# Minibinder design review: Cas2

The target is the CRISPR-associated endonuclease Cas2 from the Microgenomates group.

Target sequence: MVREKLRDAILLALEKAIDGAVEFADFYDNPRRYVWYGPRWEYPKSTLSAAIARLRKGGLVEKIIDEDRVVLKLTDAGRDWLLRNKLEDQMEHWDGVWRLVIFDIPERHTRVRDTLRRRLKEWGFNKWQKSVWASKKPLTDHLRKLVKELGIENWVLVVESTNTGL

Starting binder: SDALERIKESFERALSGPGNEKYARLLREVFDRIRALRRSGNEVDRAAVERIIREVLEEQRPKHSRRFRRLLAKLFAVFAKLLFGNQ

Predicted structure:
Amino acid sequence: MVREKLRDAILLALEKAIDGAVEFADFYDNPRRYVWYGPRWEYPKSTLSAAIARLRKGGLVEKIIDEDRVVLKLTDAGRDWLLRNKLEDQMEHWDGVWRLVIFDIPERHTRVRDTLRRRLKEWGFNKWQKSVWASKKPLTDHLRKLVKELGIENWVLVVESTNTGL
Amino acid sequence: SDALERIKESFERALSGPGNEKYARLLREVFDRIRALRRSGNEVDRAAVERIIREVLEEQRPKHSRRFRRLLAKLFAVFAKLLFGNQ
């Protein structure tokens, strides 16, 4: 659900922030600086506002004044909720490696190309550019198995690459 | 630099699977030419790397099919993107 994903993303963004706190106005006006949801942000501001309100009502997040600034802050209960639900483990375990699928499938093999694209989407790959898809998930062996099952080994490269992060 | 070696090691590991040996060899050739350029004191910028890539690709025309060369070109484009980031 979008609501649950946004809740989780807000809590994780606060947990990573200094002292678990961000300036409220900056967070609300510029959520992409703190909550990455993909290259296309699609939430209305009302959805973000409602998610923050639910987190405050639940005691996981608070809005306070700190040194003349209004800050949104993760509470001790919020940190405990994150630990019990193991969200930090899921987000902190990226090994810094992108898994890339690069392909050039003949035009006449539309069915196999569409099958590959569908399975990449199901597995959470994102299109970086035409015929180049990427994921942070450790799916290299699964990809090689799929490529072999589809019989397209000569048209597909499965590659791991370290993010240079400059 | 360290970034070039990290990218090289990552690609060599990922291309160690069955059927990827000729791609790995050709990518290593590109790396070796980049290193040679650096060791001779020349500037290694995006244009120099793209020139090396074009040279390696052109050398494959009499040896390999168009489809192999197109897939290799896509691999090299990804390599250049990772080496120079968002430039």

All structures and outcomes here are computational predictions of each variant's interface, not experimental measurements.

## Round 1: Ala14Ser

Ala14Ser, in the binder's first helix, was strongly favored by the calculation and was carried forward. Like alanine, serine packed on the target's Val159 and hydrogen-bonded through its backbone to Arg144. It also bonded to the target's Glu160 backbone, suggesting that a small hydroxyl suits this exposed strand edge.

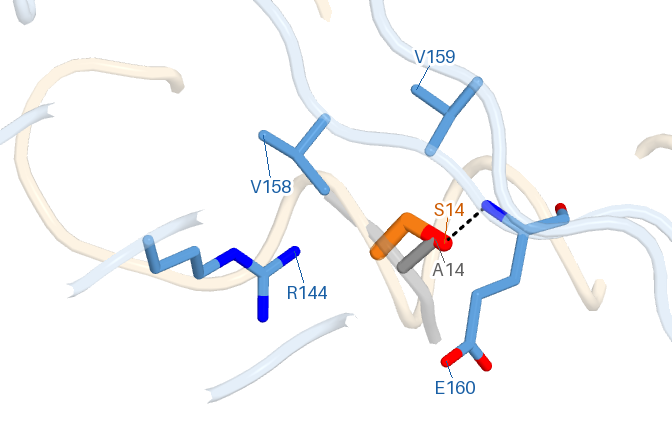
Ala14Ser beside target Arg144, Val159 and Glu160, with the old side chain gray, the new one orange and target residues blue. Dashes in these pictures mark polar contacts in a single prediction; the text goes by what most predictions agree on, which may be fewer bonds.

## Round 2: Ser10Val, Tyr23Asp, Arg67Phe, Leu71Phe

Ser10Val, Tyr23Asp, Arg67Phe and Leu71Phe together gave a much poorer predicted binder, which could not be placed reliably. Tyr23 had packed on the target's Leu157, Arg67 had paired with Asp104, and Leu71 had rested against Ile102, Phe103, Trp155 and Leu157. Lost charge pairing or crowding could have contributed.

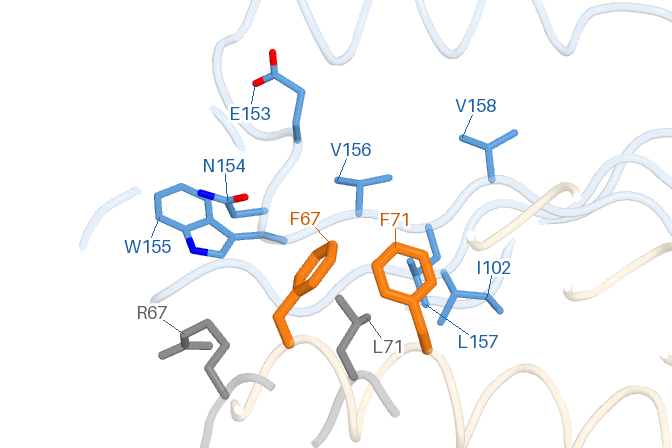
Leu71Phe and Arg67Phe overlaid on the earlier pose, near target Ile102, Trp155 and Leu157.

## Round 3: Gly17Arg, Tyr23Arg

The predicted effect of Gly17Arg with Tyr23Arg was positive, making this the best design so far. In helix 2, Arg23 retained tyrosine's packing on the target's Leu157 and added hydrogen bonds to the backbone of Glu153, Asn154 and Val156. Loop residue 17, previously unengaged, now lay against the target's Arg144 despite their like charges. Neither mutation was tested alone.

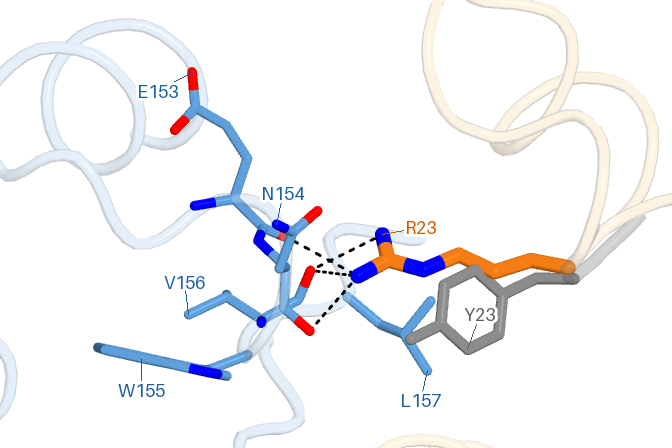
Tyr23Arg near target Glu153 to Leu157, with the old binder overlaid on the new pose.

## Round 4: Arg6Gln, Lys74Tyr, Leu75Ile, Lys81Arg

Arg6Gln, Lys74Tyr, Leu75Ile and Lys81Arg were heavily disfavored by the calculation, leaving the binding position uncertain. In helix 4, Lys74 had paired with the target's Asp104 and bonded to the Phe103 backbone, while Leu75 had covered Ile102, Leu157 and Val159. Tyrosine cannot form that salt bridge, one possible cause among several.

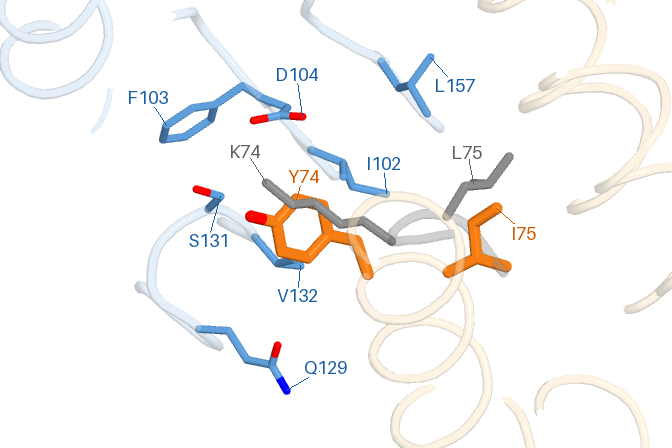
Lys74Tyr and Leu75Ile near target Ile102, Phe103, Asp104 and Leu157.

## Round 5: Ile7His, Ser10Arg, Leu15Gln, Arg67Val

Combining Ile7His, Ser10Arg, Leu15Gln and Arg67Val had a large negative predicted effect, and no dependable pose emerged. Ser10 had bonded to the target's Glu160 backbone, where arginine may be too bulky. Leu15 had packed on the target's Val159, and valine could not replace Arg67's pairing with Asp104.

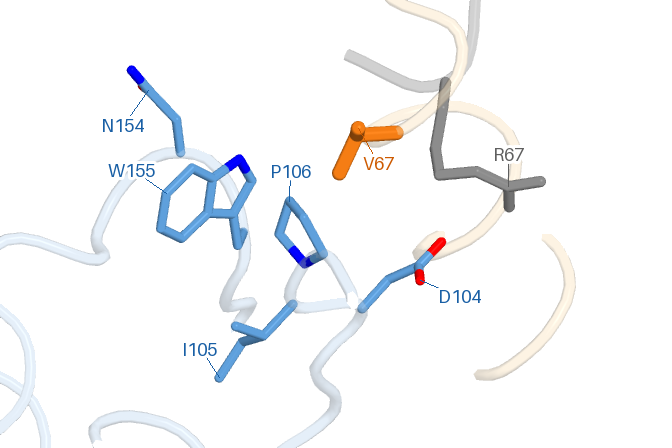
Arg67Val near target Asp104, Pro106 and Trp155.

## Round 6: Ser10Asn, Phe11Ser

Ser10Asn with Phe11Ser made a far poorer predicted binder. Phe11 had packed on the target's Val159 and Ser161, whereas serine only grazed Val159. The binder shifted, with Asn10 bonding to the target's Arg144 while Ser14 lost its contacts. The aromatic ring may have held helix 1 in register.

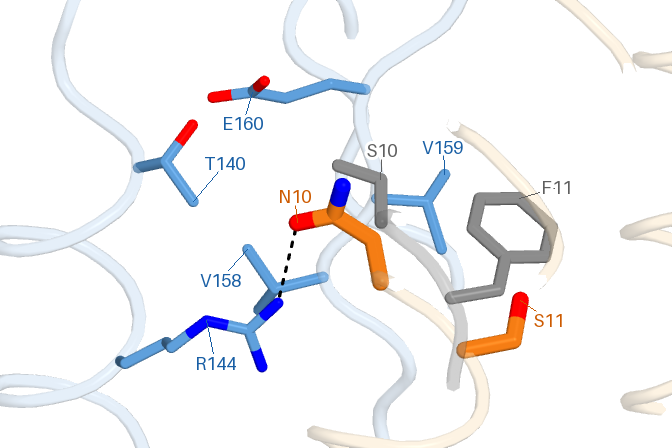
Ser10Asn and Phe11Ser near target Arg144, Val159 and Glu160, with the old binder overlaid on the new pose.

## Round 7: Asn20Lys

The calculation strongly disfavored Asn20Lys. Neither side chain at this loop position engaged the target steadily, but binder Arg17 left the target's Arg144, and Arg23 lost its bond to the target's Glu153. Placing another positive charge between these binder arginines may have unsettled the loop.

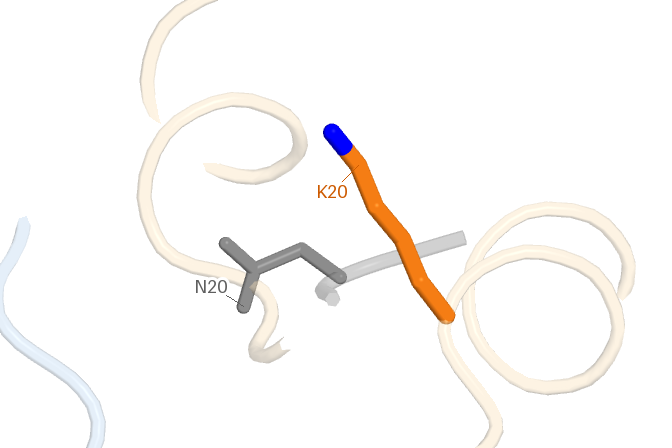
Asn20Lys, with no target residue close enough to be drawn.

## Round 8: Phe11Val, Arg67Ile

For Phe11Val with Arg67Ile, the predicted effect was sharply negative. Val11 still touched the target's Val159 but not Ser161. Ile67 kept only Trp155, giving up Asp104 and Pro106. The binder shifted and Ser14 again lost its earlier contacts, so the smaller side chains probably anchored it less well.

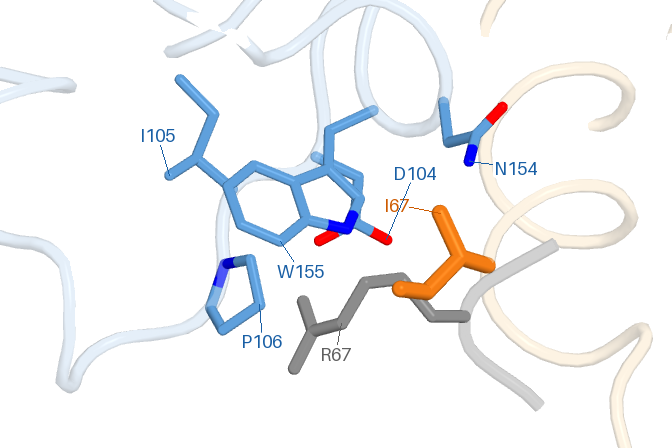
Arg67Ile near target Asp104, Pro106 and Trp155.

## Round 9: Ile7Met, Arg17His, Arg70Pro, Leu82Phe

The variant carrying Ile7Met, Arg17His, Arg70Pro and Leu82Phe was a much poorer predicted binder. Phe82 packed more extensively than leucine, reaching the target's Trp98, Leu100 and Trp128. However, His17 lost the target's Arg144, and binder positions 67 and 70 both lost their salt bridges to Asp104. Proline may also have distorted helix 4, masking any benefit from Phe82.

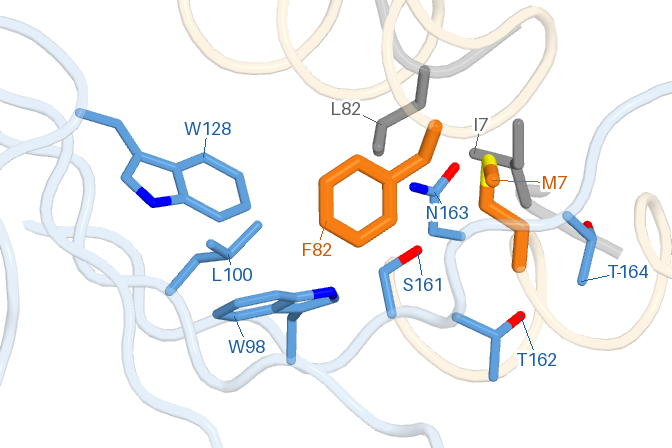
Leu82Phe and Ile7Met near target Trp98, Leu100, Trp128 and Ser161.

## Round 10: Ala3Pro, Asn20Lys, Arg23Tyr, Leu27Val

Ala3Pro, Asn20Lys, Arg23Tyr and Leu27Val were favored by the calculation and became part of the best design so far. Pro3 gained packing on the target's Thr164, while Val27 stayed off the interface. Tyr23 kept the target's Leu157 but gave up arginine's backbone bonds, and Lys20 took over those to Glu153 and Val156. The contrast with round 7 suggests that lysine could reach this site once Arg23 had vacated it.

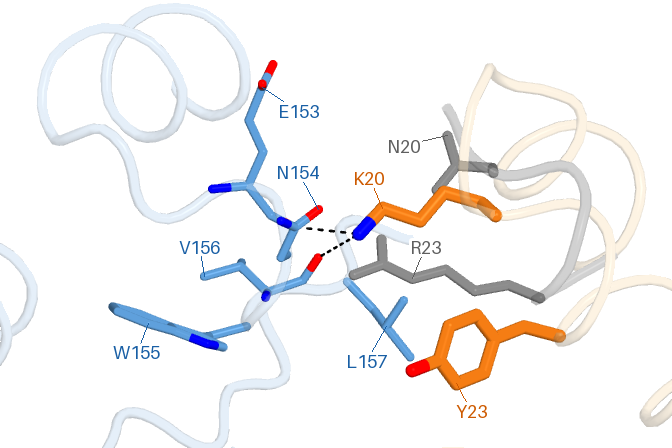
Arg23Tyr and Asn20Lys beside target Glu153, Val156 and Leu157.

## Round 11: Lys81Glu

Lys81Glu had an essentially neutral predicted effect and was not kept. Lysine, late in helix 4, had packed on the target's Trp128, whereas glutamate made no lasting contact. That interaction appeared dispensable.

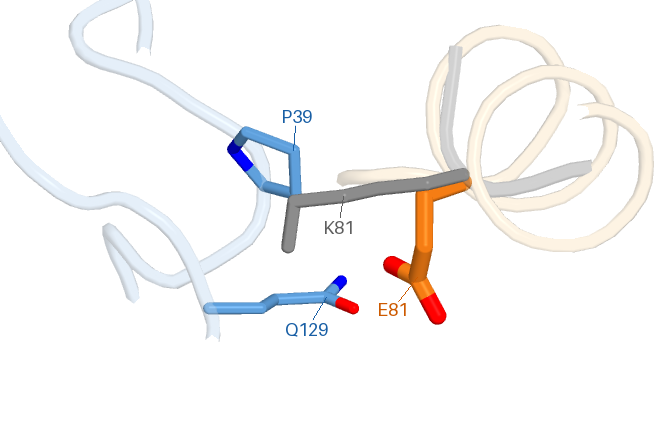
Lys81Glu near target Pro39 and Gln129, with the old binder overlaid on the new pose.

## Round 12: Arg17Gln, Lys20Leu

Arg17Gln and Lys20Leu were strongly disfavored by the calculation. Gln17 still packed on the target's Arg144, now without like charges meeting. Leu20 only brushed the target and could not replace lysine's bonds to the Glu153 and Val156 backbone, which probably explained part of the decline.

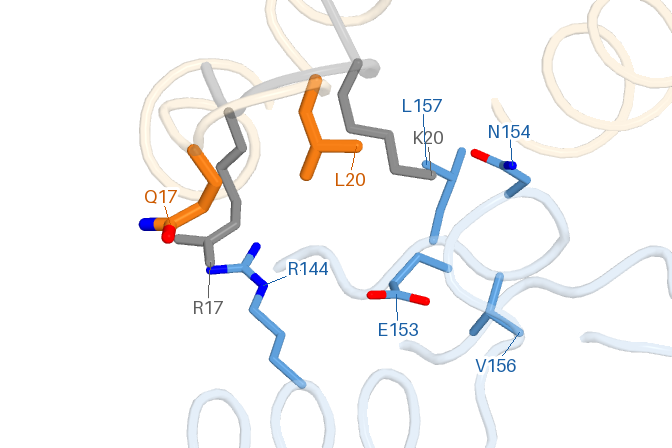
Lys20Leu and Arg17Gln near target Arg144, Glu153, Val156 and Leu157.

## Round 13: Phe11Asp

Phe11Asp alone produced a far poorer predicted binder, with no trustworthy placement. A short, charged side chain presumably could not replace the ring's packing on the target's Val159 and Ser161, consistent with rounds 6 and 8.

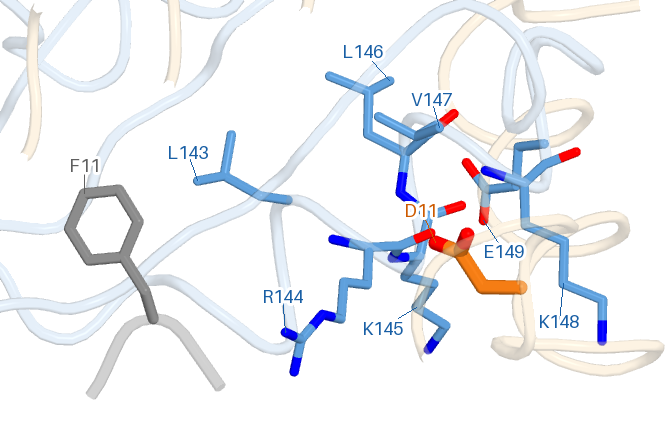
Phe11Asp overlaid on the earlier pose, with target Leu143 to Glu149 drawn.

## Round 14: Arg67Thr, Leu75Tyr

Arg67Thr with Leu75Tyr had a large negative predicted effect. Tyr75 extended leucine's packing from the target's Leu157 to Ile102 and Val159, but Thr67 lost Asp104 and Pro106 and only skimmed Trp155. The missing salt bridge is a plausible cause, though tyrosine's bulk may also have mattered.

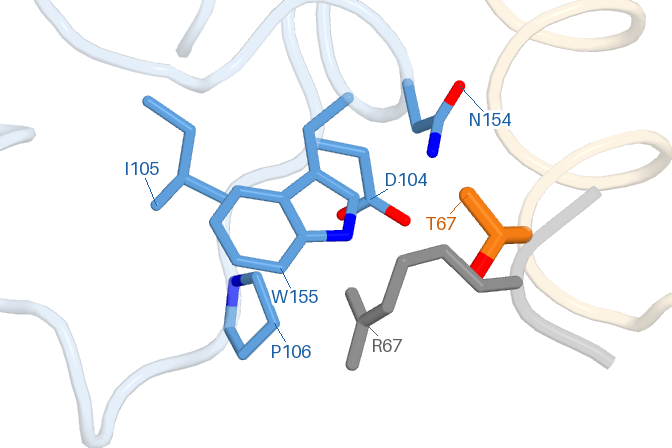
Arg67Thr near target Asp104, Pro106 and Trp155.

## Round 15: Lys20Gly

Lys20Gly was disfavored by the calculation. Glycine lost the hydrogen bonds to the target's Glu153 and Val156 backbone and the packing on Leu157. This single mutation supported a contribution from Lys20 alongside Tyr23.

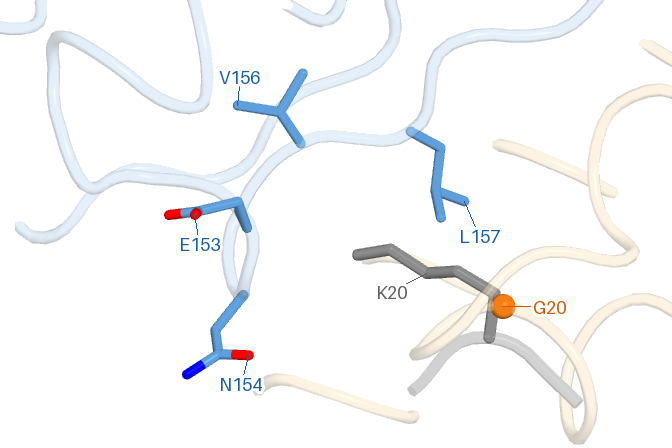
Lys20Gly near target Glu153, Val156 and Leu157.

## What the predictions favor

The best design came from round 10 and was a far better predicted binder than the start, with a confidently modelled interface. It carried Ala3Pro, Ala14Ser, Gly17Arg, Asn20Lys and Leu27Val, with Tyr23 restored.

Final binder: SDPLERIKESFERSLSRPGKEKYARLVREVFDRIRALRRSGNEVDRAAVERIIREVLEEQRPKHSRRFRRLLAKLFAVFAKLLFGNQ

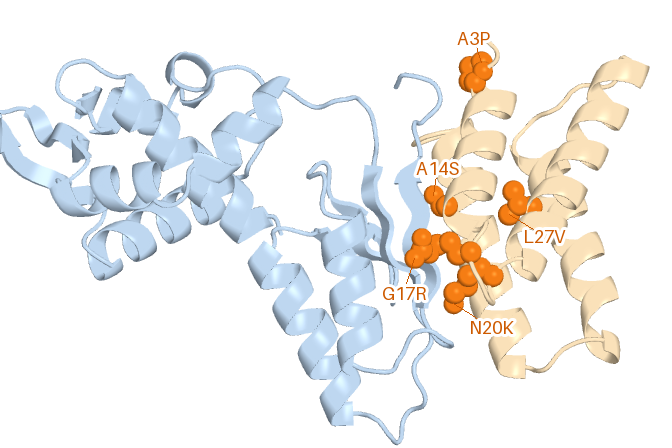
The final complex, with the target pale blue, the binder pale orange and side chains that differ from the start as orange spheres.

Along the target's Val159 to Ser161 strand, the predictions favor a large hydrophobic ring at binder position 11 and a small hydrogen-bonding serine at 14. They also favor one long, positive side chain reaching the target's Glu153 and Val156 backbone, either Lys20 alongside Tyr23 or Arg23 alongside Asn20.

In helix 4, the preferred models surround the target's Asp104 with binder Arg67, Arg70 and Lys74, while hydrophobic Leu71, Leu75 and Val78 cover the patch around target Ile102 and Leu157. Every variant replacing one of those basic residues was a much poorer predicted binder, though none was replaced alone. Position 81 appears tolerant.

The calculations argue against shrinking or charging Phe11, combining Lys20 with Arg23, and giving up the salt bridges to the target's Asp104 for extra packing elsewhere.